A histidine, set between a proline and a phenylalanine, marked the middle of the binding site on a bacterial dinitrogenase iron-molybdenum cofactor biosynthesis domain-containing protein. An 87-residue minibinder was designed against it. All structures and effects on binding described here came from prediction, not laboratory measurement.

Target sequence: MKIAIPLFKERVSPHFGSSSRLLLVETNGRKISQEAKWEVGAGSPVEMARRLVDLGVEKLICGGIQSYCKEWLIKKGLIVVDNQKGAAEEIIRNLLQSER

Starting binder: SKRLFRKLKKLLKKLLRMGDYDFNYSEDQYEDAFEQLAETFEANGPDGAGPEEDDEDIRVPPSARPSPSFRRAARAFLRIYRLYRAA

In silico complex, binder last:
């Protein structure tokens, strides 16, 4: 599963469209098979949303997100887990422990 | 400092609602949220990330586009944030 987390510092970005960094995690079962941090530059929420689809992201874990972006991502087949907070690595660890 | 925090919280919520954000911050998220928004306005001016263009399937609500009232609120936010950081 390919998971994306927009970052502010090492935490989940409070504002989806304002993030310039993505944590990209690919999982195989309960294990991380790949992990990368991408500098995506300053952009708009629309640009970030399209980038997630183009990257083949399946799950977005984010903080606040524009409703129009969330609706579009869901329409494209992404699972959007919004209103999350805290250290991104801790969220990934907890996710792998509690889900398959 | 507590008074300035509350003012920033109200302005943040106003700005995010204008931008069509769906959010539910806990109290411990507001410091990061203030800082991230301030950095965006400092880098890009009071328009934030700049004007958004519609995509074929992504329609930006008219109310989410930068407006004079949004710009006024953004400048007020930056002014109060600077006072908050200095305190």

The histidine, target H15, met the binder's first two helices and the loop between them. A later binder loop lay across target V46, Y68 and W72. Each candidate added swaps to the baseline, the best design up to that point. Swapped residues always belong to the binder, and their contact partners to the target.

## Candidate 1: D20N/Q36D

D20 paired its backbone with target S67 and touched Y68. Q36 lay against F8, H15 and S18, hydrogen-bonding to S13 and the H15 backbone. In the D20N/Q36D variant, the predicted hold on the target was weaker, and the baseline stayed. No reliable pose emerged. The shorter, charged aspartate may have been unable to replace glutamine's hydrogen bonds, though D20N could also have contributed.

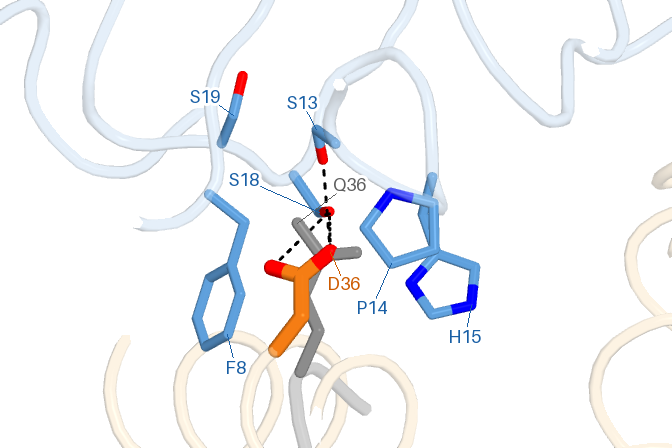
Q36D near target F8, S13, H15 and S18, with the old side chain gray, the new one orange and target residues blue. These views use one predicted model apiece and draw its polar contacts as dashes; only those that persist from model to model count as bonds in the text.

## Candidate 2: Q29E/E39Y

Q29 rested against target K85, and E39 against F8. Predicted affinity decreased relative to the baseline, so the pair was dropped. The model could not place the binder with confidence. Glutamate beside a lysine and tyrosine beside a phenylalanine both looked chemically reasonable, and the result went unexplained.

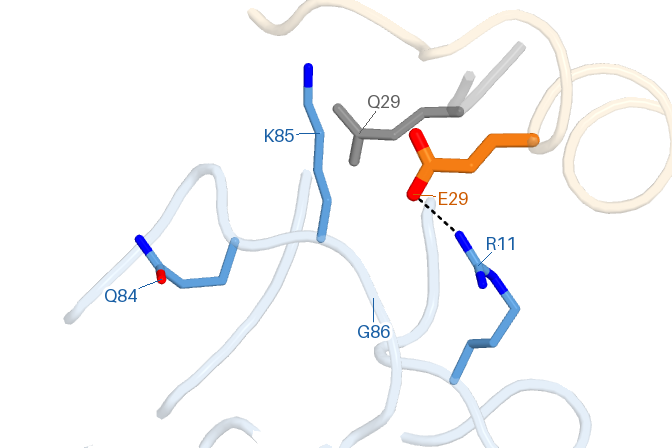
Q29E near target R11, Q84 and K85.

## Candidate 3: L16N/D32E/P61K

L16 touched target H15, D32 touched F8 and formed a salt bridge with R11, and P61 leaned on Y68. In silico, these swaps lowered affinity, and none was kept. E32 retained the bridge and reached P14, but N16 only grazed H15, K61 had no lasting partner, and binder D22 lost its backbone bond to I65. Replacing nonpolar groups beside target rings with polar ones probably outweighed any gain.

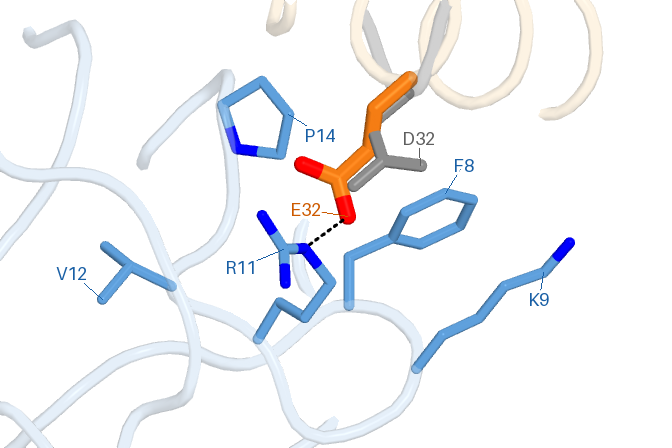
D32E near target F8, R11 and P14.

## Candidate 4: D20Y/A33M

D20 contacted target S67 and Y68, while A33 sat against P14 with its backbone bonded to H15. Under D20Y/A33M, computed affinity went down, leaving the baseline in place. Both new residues lost their backbone hydrogen bonds, binder Y25 came away from P14, and L16 left H15. The larger side chains may have pried apart a closely fitted region.

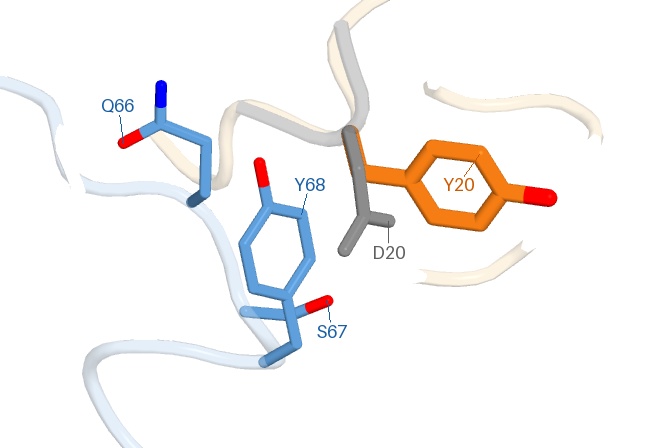
D20Y near target Q66, S67 and Y68.

## Candidate 5: Y25R/E52K

Y25 lay against target P14 and H15 and hydrogen-bonded to both. E52 touched P45 and bonded to Y68. Modelled binding came out weaker than for the baseline, which was retained. R25 kept the P14 contacts but lost H15, and K52 found no stable partner. Arginine seemed an incomplete substitute for the tyrosine ring, although either swap could have caused the decline.

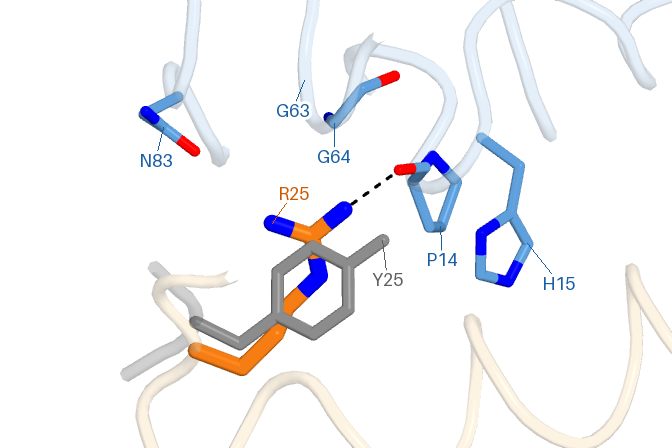
Y25R near target P14, H15 and G64.

## Candidate 6: Y25L/D32K/E35P

Y25 held target P14 and H15, while D32 and E35 flanked F8 and formed salt bridges with R11 and K9, respectively. The variant's predicted hold was far weaker, and it was discarded. With no dependable pose, the causes could only be inferred: leucine lacked the ring and hydroxyl, lysine brought like charge toward R11, and proline both removed an acid and risked distorting the second helix.

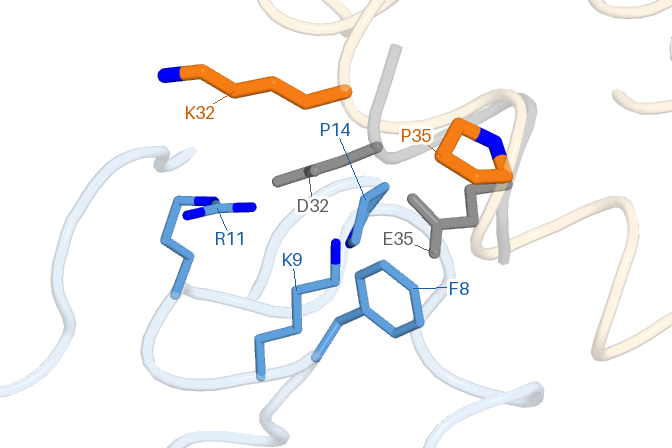
D32K and E35P laid onto the baseline's pose, near target F8, K9, R11 and P14.

## Candidate 7: G19Y/D22K/D57G

G19 skimmed target Q66 and Y68. D22 bonded backbone to backbone with I65 but sat near the like-charged D82. D57 touched W72 and paired with K76. Predicted affinity was roughly maintained, and the baseline did not change. Y19 gained contact and a backbone bond with Q66, K22 kept the I65 bond without the repulsion, and G57 gave up the salt bridge. Gains and losses plausibly cancelled.

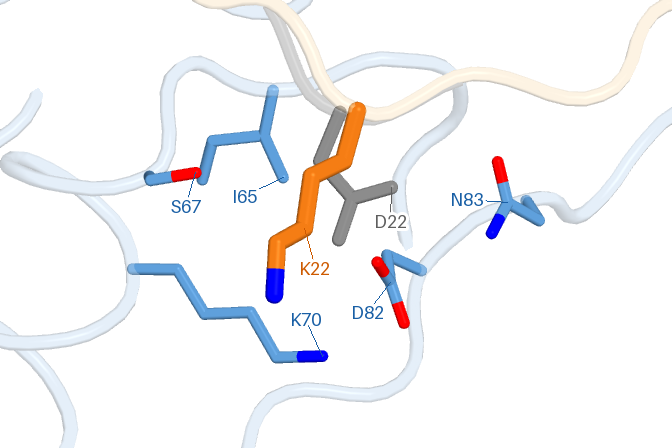
D22K near target I65, D82 and N83.

## Candidate 8: D28E/D57Y

D28 formed a salt bridge with target K85, and D57 formed one with K76 beside W72. In silico, the pair reduced affinity and was set aside. E28 had no consistent contact. Y57 lay against R50 and W72, with a backbone bond to the latter. That added surface apparently did not compensate for losing both lysine pairings.

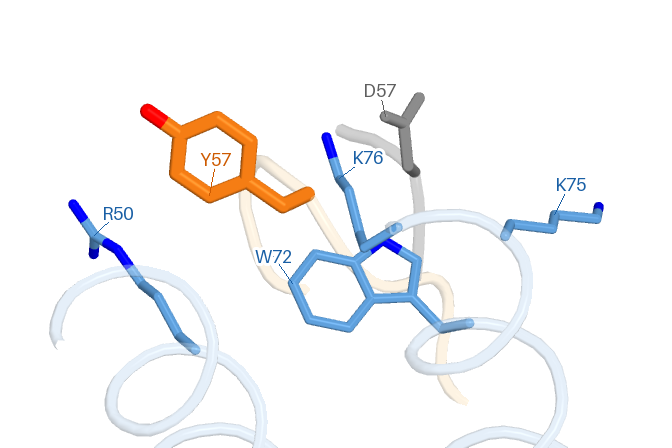
D57Y near target R50, W72 and K76.

## Candidate 9: E35I/L37A/D55E

E35 touched target F8 and paired with K9, L37 brushed H15, and D55 paired with R50. Under these swaps, predicted affinity fell, so the baseline stood. E55 kept its bridge and added V46. I35 retained only F8, with binder D32 picking up K9, while A37 lost touch with the target and binder D28 released K85. The cost may have come from these changes along the second helix.

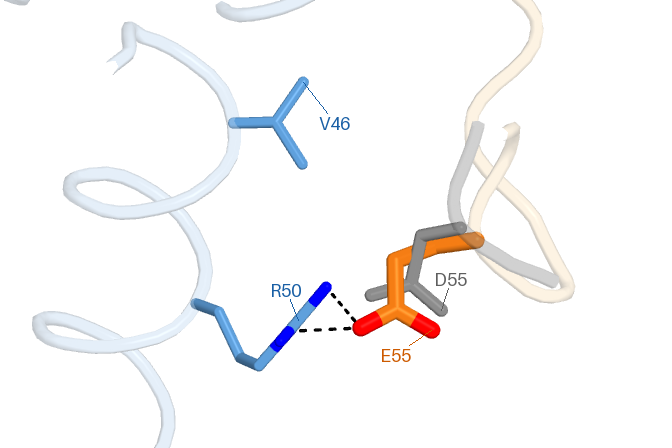
D55E near target V46 and R50.

## Candidate 10: N24E/T40I/D57N

N24 made a backbone hydrogen bond to target N83, T40 lightly touched S18, and D57 engaged W72 and K76. Computed binding came out weaker than for the baseline, and the swaps were dropped. I40 settled against S18, but E24 lost N83, the neutral N57 merely grazed W72, and binder L16 left H15. The lost polar links probably mattered more than the added packing.

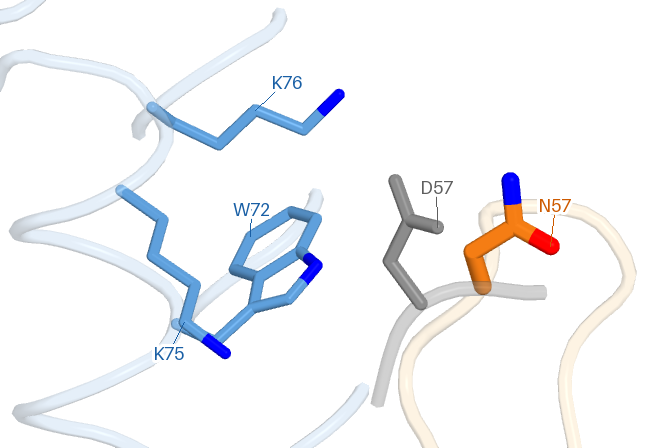
D57N near target W72, K75 and K76.

## Candidate 11: D28Q/V60M

D28 paired with target K85, and V60 rested on Y68. In this variant, the modelled hold was weaker, and the baseline remained. M60 still met Y68, but Q28 had no regular partner and binder S26 also let go of K85. Despite new contacts elsewhere, removing the charge likely loosened the group around that lysine.

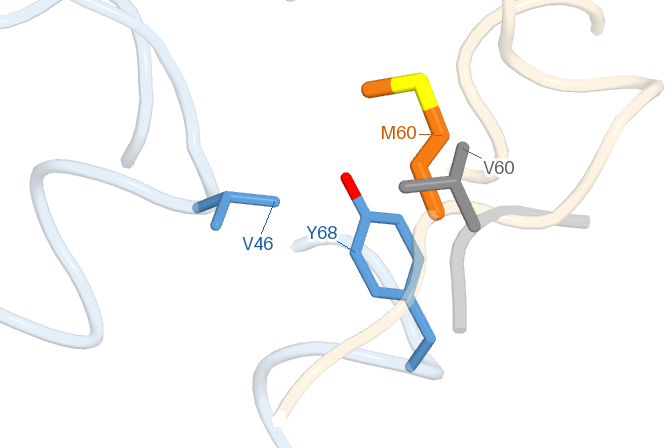
V60M near target V46 and Y68.

## Candidate 12: G50L/D57E

G50 had no persistent target contact, while D57 touched W72 and paired with K76. Predicted affinity increased, and G50L/D57E became the baseline. E57 kept both partners and added a salt bridge to R50, plausibly through its longer reach. L50 made no lasting contact, but neighboring binder P51 now met P45 and V46. Leucine may have reshaped the loop, so neither swap could take sole credit.

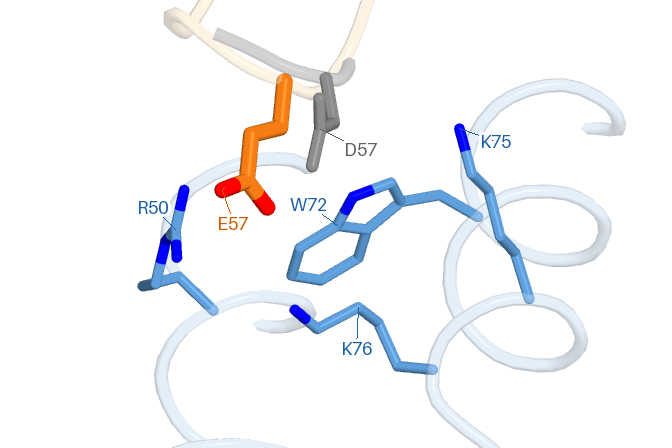
D57E near target R50, W72 and K76.

## Candidate 13: L37F/I58L/V60L

L37 brushed target H15, I58 nestled among V46, Y68 and W72, and V60 touched Y68. In silico, these swaps lowered affinity sharply and were rejected. Each new residue kept the same partners, although binder Y21 lost its bond to the G17 backbone and D20 left Y68. The contacts did not explain so large a drop. Losing two beta-branched side chains might have altered the loop's shape.

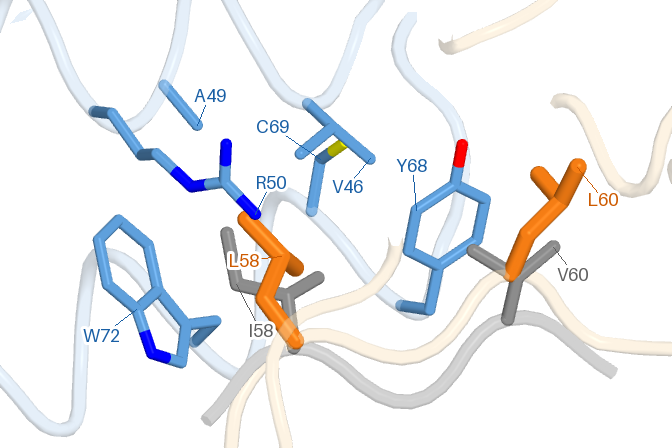
I58L and V60L near target V46, Y68 and W72.

## Candidate 14: Q29E/N44L/P61I

Q29 lay against target K85, N44 skimmed A42, and P61 touched Y68. Under these swaps, computed affinity went far down, and the baseline was kept. No trustworthy pose was found. Losing proline may have slackened the loop. This was also the second candidate with Q29E to lack a pose, which cast suspicion on that swap without isolating it.

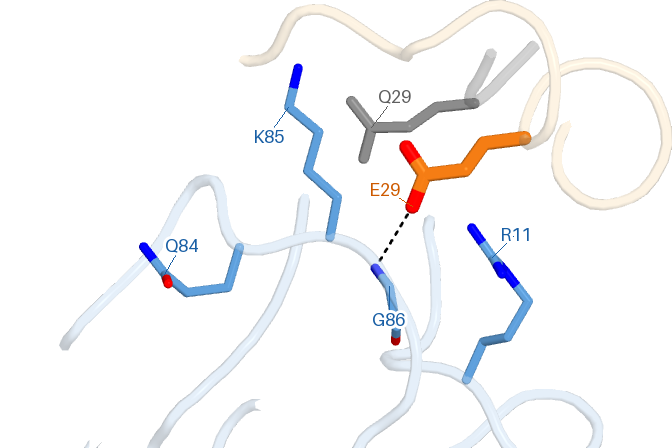
Q29E beside target R11, Q84 and K85.

## Candidate 15: G19A/D20G/N44Q

G19 lightly touched target Q66 and Y68, D20 contacted and hydrogen-bonded to S67 and Y68, and N44 skimmed A42. Predicted binding came out stronger than for the baseline, and all three swaps were carried forward. A19 remained a glancing contact, G20 kept only the backbone bond to S67, and Q44 reached A42 more fully. Binder E57 gained a hydrogen bond to W72. Alanine may have steadied the first helix while glycine eased the turn out of it, but their contributions were not separated.

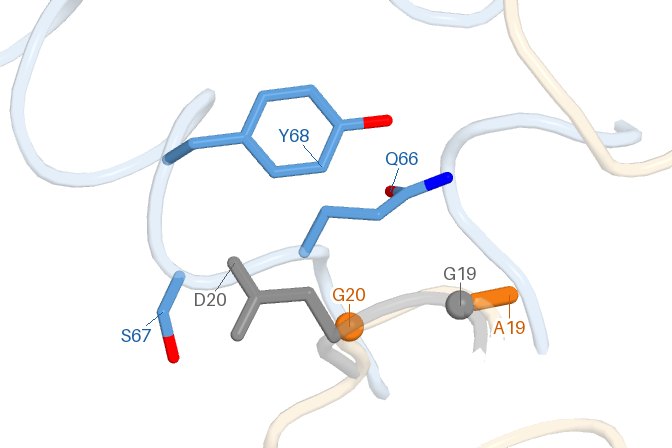
D20G and G19A near target Q66, S67 and Y68.

## Candidate 16: S26E/E52P/P62A

S26 hydrogen-bonded to target K85, E52 by now only brushed S44, and P62 had no regular partner. The variant's predicted hold was weaker, so the baseline stayed. E26 formed a salt bridge with K85, P52 settled against S44, and A62 remained out of contact. These apparent gains did not explain the decline, though adding one proline and removing another could have disturbed the loop.

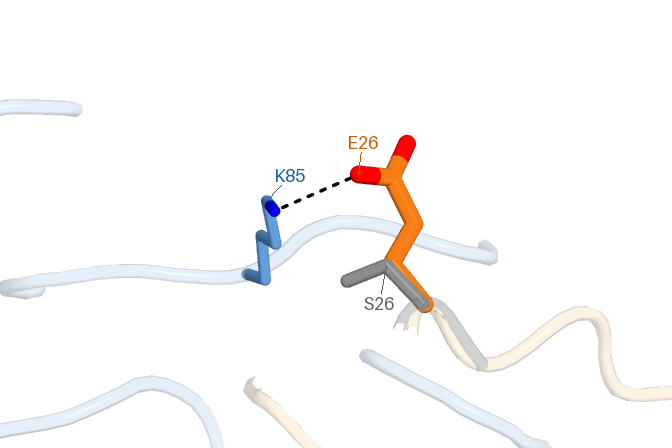
S26E near target K85.

## Candidate 17: D28E/P51A

D28 paired with target K85, and P51 skimmed S44, P45, V46 and Y68. Modelled affinity was about maintained, and the swaps were not adopted. Unlike in candidate 8, E28 kept the salt bridge. A51 still made only light contacts, and binder Q44 gained a bond to the G43 backbone. Preserving the charge pair probably helped keep the change neutral.

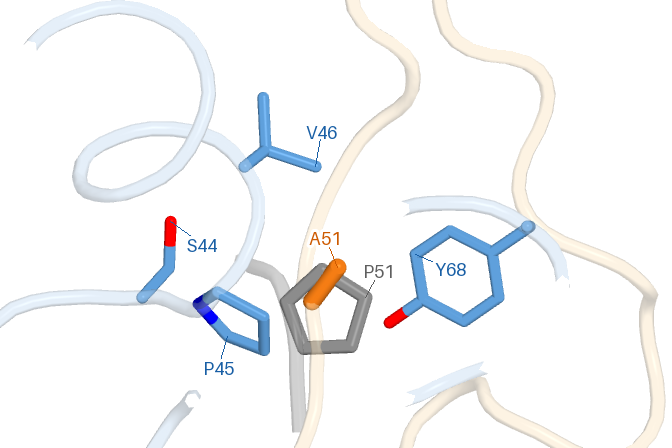
P51A near target S44, P45, V46 and Y68.

## Candidate 18: Y25I/Q36T/P51W

Y25 and Q36 both touched and hydrogen-bonded to target H15, with further bonds to P14 and S13, respectively. P51 grazed the patch around P45. In silico, the swaps cut affinity greatly and were discarded. I25 lost its contacts, T36 merely rested against H15, and W51 only brushed S44. Binder Y21 and T40 also lost their bonds to G17 and S18. The shorter side chains at 25 and 36 probably could not sustain the network around the histidine.

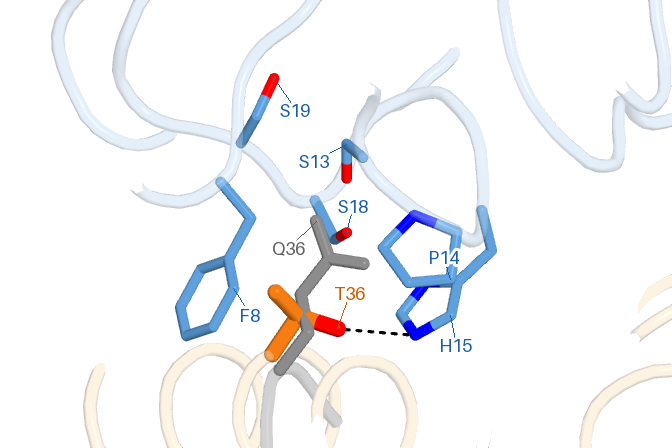
Q36T near target F8, S13, H15 and S18.

## What the predictions favored

The best design was candidate 15, carrying G19A/D20G/N44Q/G50L/D57E. It had a confidently modelled interface and was predicted to bind far better than the start.

Final binder: SKRLFRKLKKLLKKLLRMAGYDFNYSEDQYEDAFEQLAETFEAQGPDGALPEEDDEEIRVPPSARPSPSFRRAARAFLRIYRLYRAA

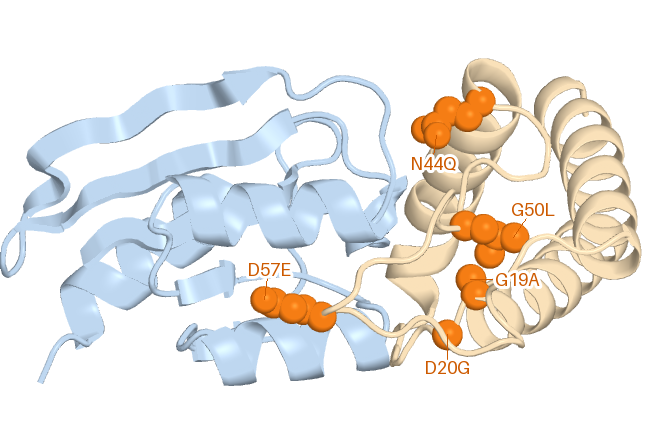
The final complex, with the target pale blue, the binder pale orange and side chains that differ from the start as orange spheres.

Around target H15, the predictions favored side chains that combined packing with hydrogen bonding: binder Y21, Y25 and Q36, supported by nonpolar L16 and small A33. Every candidate that replaced Y25 or Q36 fared worse, though always alongside other swaps, and Y21 was never varied. The loop from binder 20 to 24 used backbone bonds to target S67, I65 and N83, and glycine sufficed at 20.

Acids suited the target's basic residues, with binder D28 facing K85, D32 facing R11, E35 facing K9, D55 facing R50 and E57 facing K76. The target's V46, Y68 and W72 patch was best served by the original nonpolar I58, V60 and P61.

The predictions argued against bulk at binder 20 and 33, stripping the paired acids without compensation, and extra glutamates at 26 or 29, although no such swap was tested alone. They favored leaving the contacts around H15 intact and adjusting the loops and helix ends around them.